The target is an RNA 2',3'-cyclic phosphodiesterase from Bacteroidales. Its binding site spans strands bearing aromatic and other hydrophobic side chains, together with neighbouring loops that mix nonpolar, polar and positively charged residues.

Target sequence: MARIFIAIRFDDEFKQELVGLQNALKNRGVEGNYCPYGNLHMTLAFIGEKYDLPEIRKAVYEVAFEPFTITLENLGMFPTKAGVIWCGIKEQEQTTTLADRLRDSLTAHGVLYNTQRFVPHISLVQHPSRIVTDIEVPKVSTRIERIYVMKSERINGELIYSEV

Starting minibinder, 75 residues: MNYENLSAEKVKNMLLDPKDKDFSSDLGYYLRGVELLAKQDPSLLEGLKIPESVLESSPEEQQKAMDDFDEQYGH

All structures and binding outcomes here are computed predictions, not experimental observations.

The starting binder engages mainly through helix 2, helix 4 and its C-terminal tail. Each design makes substitutions in the running best, initially this starting sequence, and only improvements are carried forward.

## Design 1

What happens with D20S in a binder loop and F69Y in helix 4?

Prediction: This is a poorer predicted binder. Serine gives up the aspartate's salt bridge to target R117, while tyrosine rests against target P79 and T80 as phenylalanine did. Either the lost charge or the added ring hydroxyl could be responsible.

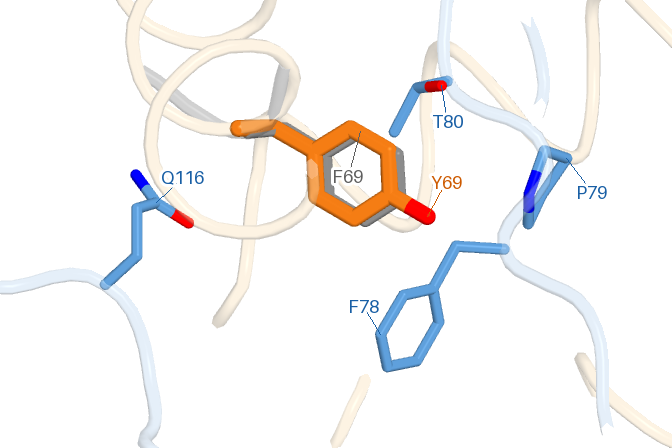
F69Y beside target F78, P79, T80 and Q116, with the old side chain gray, the new one orange and target residues blue. Only one of the repeated predictions is pictured each time, with dashes for its possible hydrogen bonds; the discussion ignores those that don't recur across predictions.

## Design 2

How do Y3R in the N-terminal loop and K10L in helix 1 fare?

Prediction: Predicted binding is about the same. Tyrosine's hydrogen bond to target R28 and packing against R28 and D134 give way to a glancing contact with target R130. Either side chain at position 10 only grazes target T133. The original contacts appear dispensable.

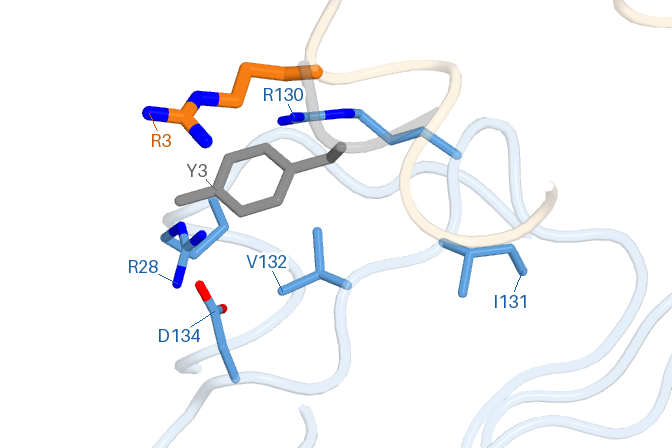
Y3R with target R28, R130 and D134.

## Design 3

What follows from pairing the loop substitution D20E with Y73V in helix 4?

Prediction: The result is a far poorer predicted binder. Beforehand, binder D20 pairs with target R117, and binder Y73 lies against target F78 and V119 while hydrogen bonding to R117's backbone. The variant cannot be placed reliably, so its contacts are unknown. Losing the large aromatic side chain is a plausible cause, though D20E may contribute.

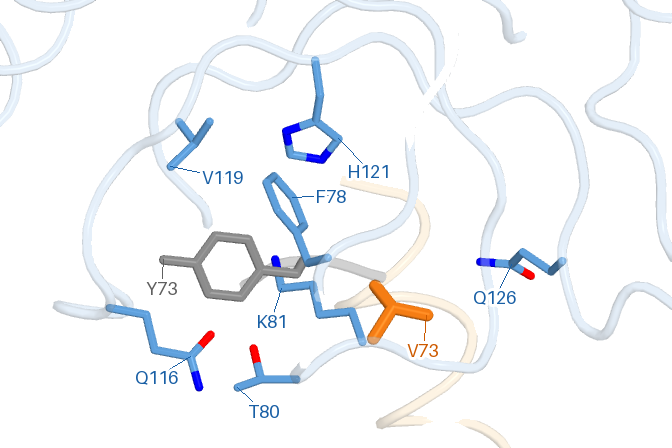
Y73V with target F78, V119 and H121.

## Design 4

Does S7W, in the N-terminal loop, make a difference?

Prediction: It leaves predicted binding essentially unchanged. Tryptophan retains serine's packing and hydrogen bond to the backbone of target I131, and also reaches target M77. The extra hydrophobic contact brings no evident benefit.

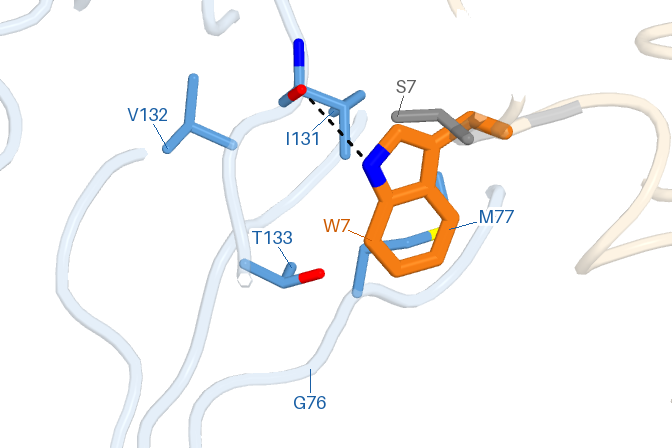
S7W near target M77 and I131.

## Design 5

What do Y30F and G33S do in helix 2?

Prediction: They give a better predicted binder, which becomes the running best. Contacts do not explain why: position 30 has no persistent target contact before or after, and position 33 still just brushes target P79. Replacing flexible glycine might steady the helix, but neither substitution is tested alone.

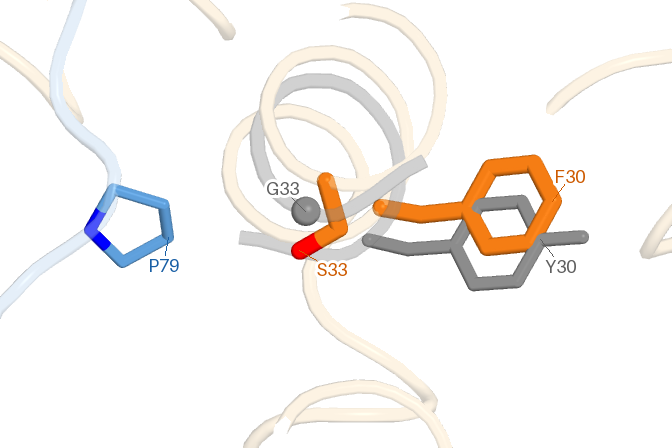
G33S and Y30F with target P79.

## Design 6

How does helix 4 respond to Y73E?

Prediction: The design is a poorer predicted binder. Glutamate trades tyrosine's contacts with target F78, V119 and R117 for packing against target V84 and H121 and hydrogen bonds to H121, S123 and Q126. Other contacts rearrange, and binder D20 loses its salt bridge. The new polar bonds apparently cannot replace an aromatic ring on a hydrophobic patch.

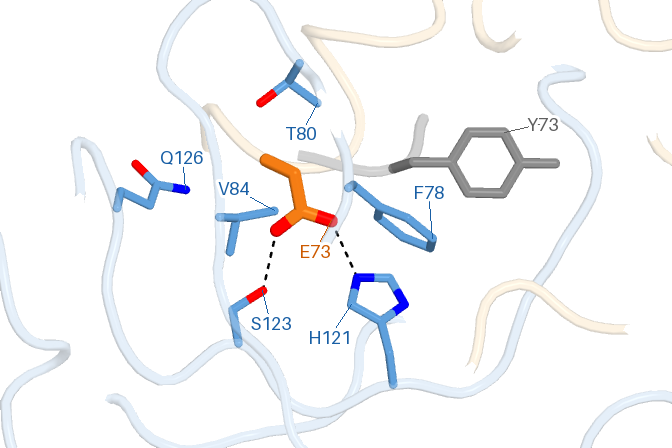
Y73E near target F78, V84, H121 and S123, with the old binder overlaid on the new pose.

## Design 7

What is the effect of D22N, just before helix 2, with Q72R in helix 4?

Prediction: Together they make a poorer predicted binder. Position 22 stays in marginal contact with target R117. Arginine keeps glutamine's packing against target N114 and Q116, but its hydrogen bond moves from the backbone of target R117 to that of T43. It also sits near target R103, suggesting charge repulsion, and binder D20's salt bridge disappears.

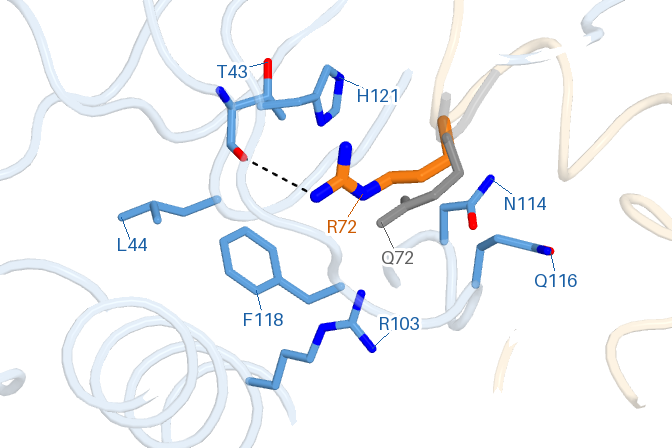
Q72R with target T43, R103, N114 and Q116.

## Design 8

How do M1A at the N-terminus and Y29V in helix 2 compare with the running best?

Prediction: A poorer predicted binder results. Alanine loses methionine's faint contacts with target A82, G83 and P128. Valine gives up tyrosine's packing against target P79 and only skims target Q116. Its short, branched side chain may suit both the surface and the helix less well, although the two substitutions cannot be separated.

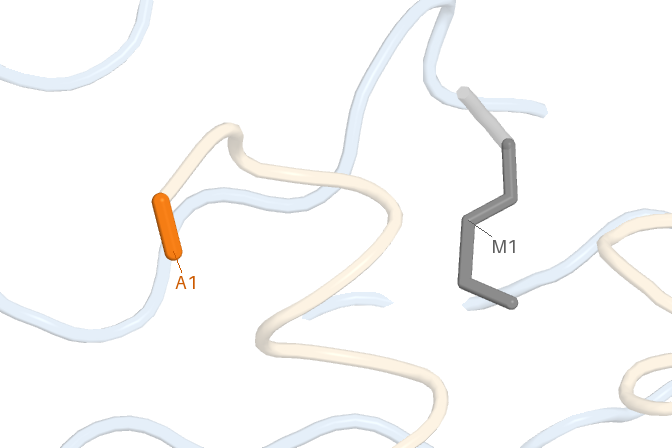
M1A, with the old binder overlaid on the new pose and no target residue close enough to draw.

## Design 9

What comes of L36F in helix 2 and H75Y at the C-terminus?

Prediction: This is a comparable predicted binder. Phenylalanine settles against target M77 and P79, where leucine only grazed P79. Tyrosine adds packing against target F46 and Y161, keeping the backbone-mediated hydrogen bonds to target H121 and S123. Binder Y29 loses its packing against P79, which may offset these gains.

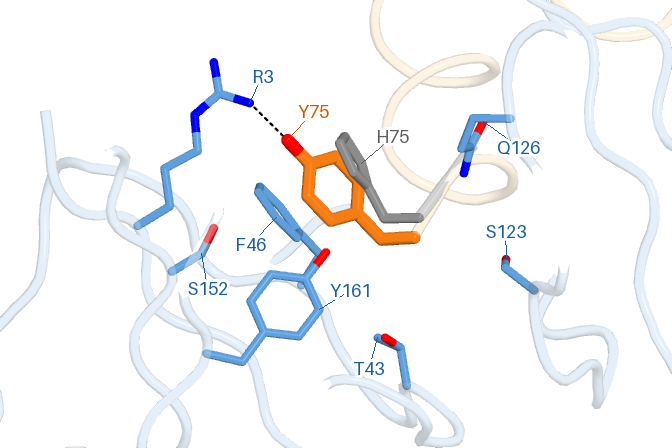
H75Y with target F46, S123 and Y161.

## Design 10

What does Q72Y do in helix 4?

Prediction: Predicted binding holds about level. The pose shifts, and tyrosine lies against target T43, Q116, F118 and H121, giving up glutamine's contacts with target N114 and R117. Binder H75 gains a hydrogen bond to target H41, while binder D20 loses its salt bridge. Gains and losses seem to balance.

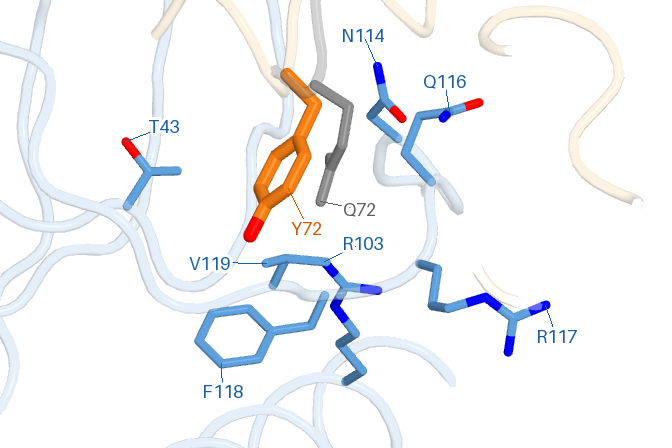
Q72Y with target T43, Q116 and F118.

## Design 11

How does E71W in helix 4 fare?

Prediction: It yields a much poorer predicted binder. Glutamate forms a salt bridge with target R3, hydrogen bonds to target N114 and touches target F46. Tryptophan loses the polar bonds and spreads across those residues plus target I47 and G48. The bulky ring may fit badly despite touching more surface.

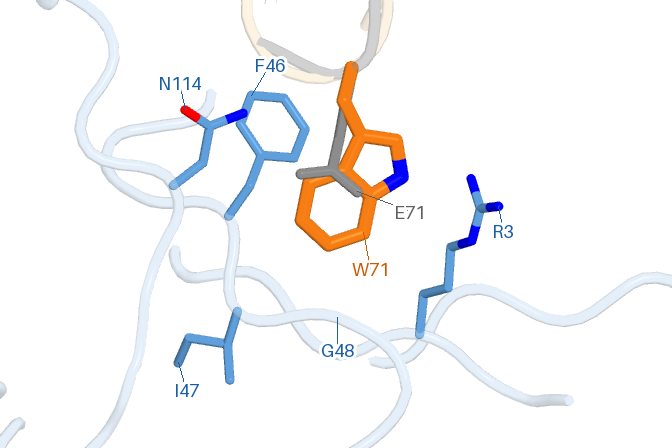
E71W with target R3, F46, I47, G48 and N114.

## Design 12

What changes with N5E in the N-terminal loop and Y29L in helix 2?

Prediction: The design is neither a better nor a poorer predicted binder. Position 5 loses its contact with target R130, while leucine preserves tyrosine's packing against target P79. Leucine reaches the proline where valine did not, suggesting that an aromatic ring is optional here.

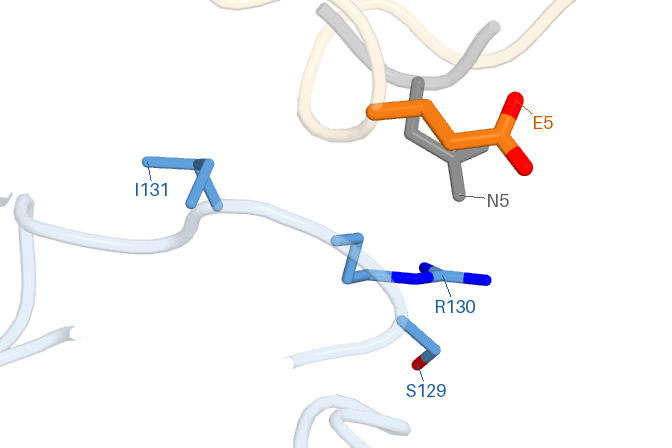
N5E with target S129, R130 and I131.

## Design 13

Do K10I in helix 1 and the loop substitution D22E matter?

Prediction: Predicted binding hardly moves. Isoleucine adds light touches on target M77 and I131 to lysine's on T133, and glutamate loses aspartate's faint contact with target R117. All these contacts are peripheral, consistent with the outcome.

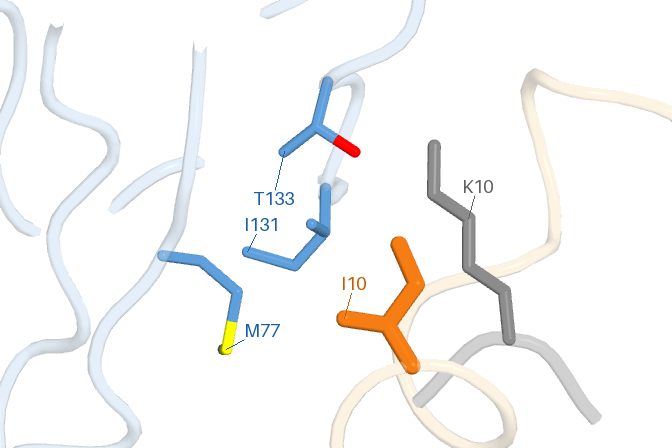
K10I near target M77, I131 and T133, with the old binder overlaid on the new pose.

## Design 14

What happens when F23V in helix 2 accompanies Q72S in helix 4?

Prediction: The pair makes a poorer predicted binder. Phenylalanine's packing against target F78, R117 and V119 shrinks to a brush with V119. Serine still meets target Q116 but loses glutamine's contacts with target N114 and R117, and binder D20's salt bridge breaks. Shortening both side chains probably leaves the interface less well filled.

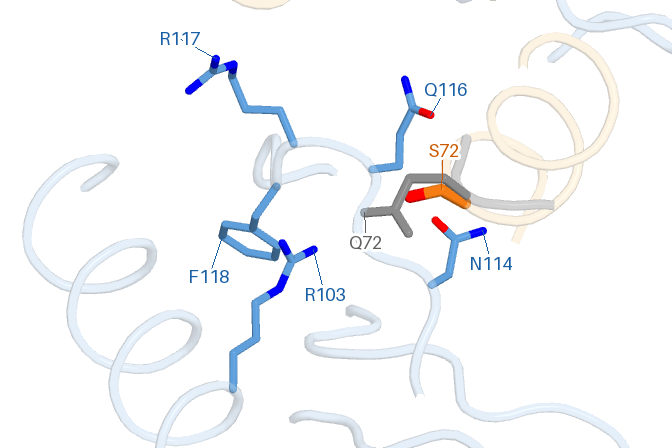
Q72S with target N114, Q116 and R117.

## Design 15

What about the loop substitution M14L with F23L in helix 2?

Prediction: This is a similar predicted binder. Position 14 loses a slight contact with target M77, and binder L23 only skims target F78 and R117, where phenylalanine sat closely. A new salt bridge from binder E4 to target R130 may compensate, or the ring may be dispensable.

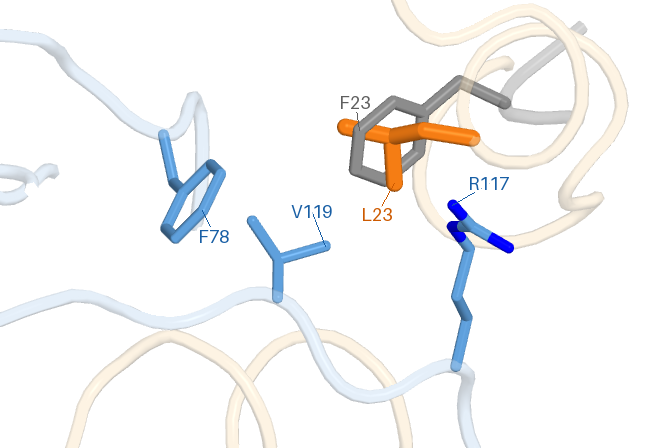
F23L with target F78, R117 and V119.

## Design 16

How does E71L in helix 4 fare?

Prediction: It yields a better predicted binder and becomes the running best. Leucine stays against target F46 without glutamate's bonds to target R3 and N114. Elsewhere, binder L15 meets target M77 and binder D22 forms a salt bridge with target R117. Given the tryptophan result, a moderately sized hydrophobic side chain seems to suit F46, perhaps because it avoids both crowding and burying a charge.

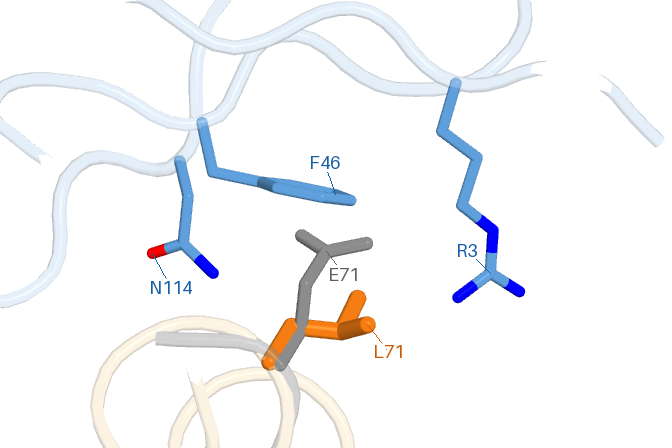
E71L with target R3, F46 and N114.

## Design 17

What follows from the loop substitution L15N with L36F in helix 2?

Prediction: The outcome is a better predicted binder, and both substitutions are kept. Asparagine withdraws from target M77 and P79, while phenylalanine covers both and target I131, where binder L36 only grazed P79. Binder Y3 now meets target R117, and binder E4 meets target W86 and Q92. Binder D20's salt bridge is lost, as are binder F23's packing against target F78 and binder D26's hydrogen bond to target Q116. Since L36F gave no gain alongside H75Y, it cannot take the credit alone.

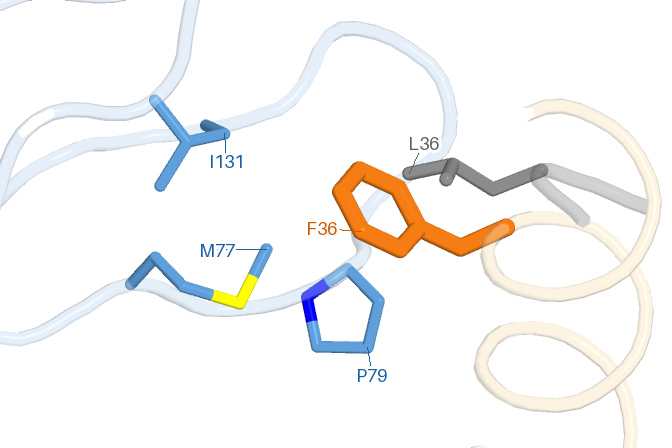
L36F with target M77, P79 and I131.

## What the target favors

Design 17 is the overall best. Carrying L15N, Y30F, G33S, L36F and E71L, it is a far better predicted binder than the start, with a confidently modelled interface.

Final sequence: MNYENLSAEKVKNMNLDPKDKDFSSDLGYFLRSVEFLAKQDPSLLEGLKIPESVLESSPEEQQKAMDDFDLQYGH

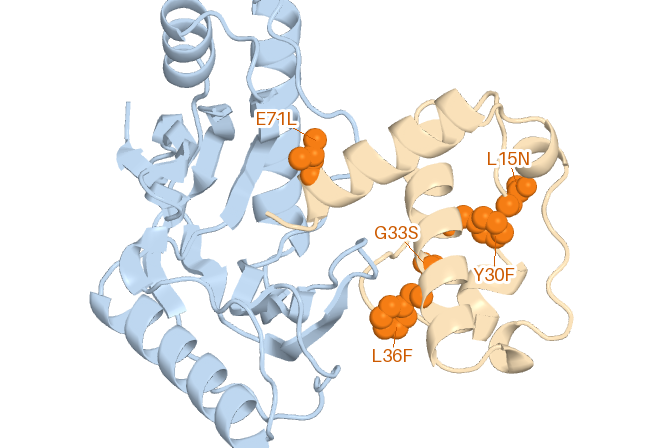
The final complex, with the target pale blue, the binder pale orange and side chains that differ from the start as orange spheres.

The predictions favor an interface anchored by binder helix 4, with tyrosine at 73 against target F78 and V119 and a medium-sized hydrophobic residue at 71 against target F46. Binder position 72 accepts glutamine or tyrosine beside target Q116. In helix 2, they favor tyrosine or leucine at 29 against target P79. Binder F36 over target M77, P79 and I131 is favored together with binder N15, as is the binder pair F30 and S33. Acidic binder residues complement target R117, although its partner can change from D20 to D22 and D26.

The predictions argue against glutamate at binder position 73 and tryptophan at 71. Paired substitutions also cast doubt on valine at 23, 29 or 73 and on arginine or serine at 72. Extra contact alone is no guarantee of better predicted binding: a side chain's size and chemistry need to match the patch it meets.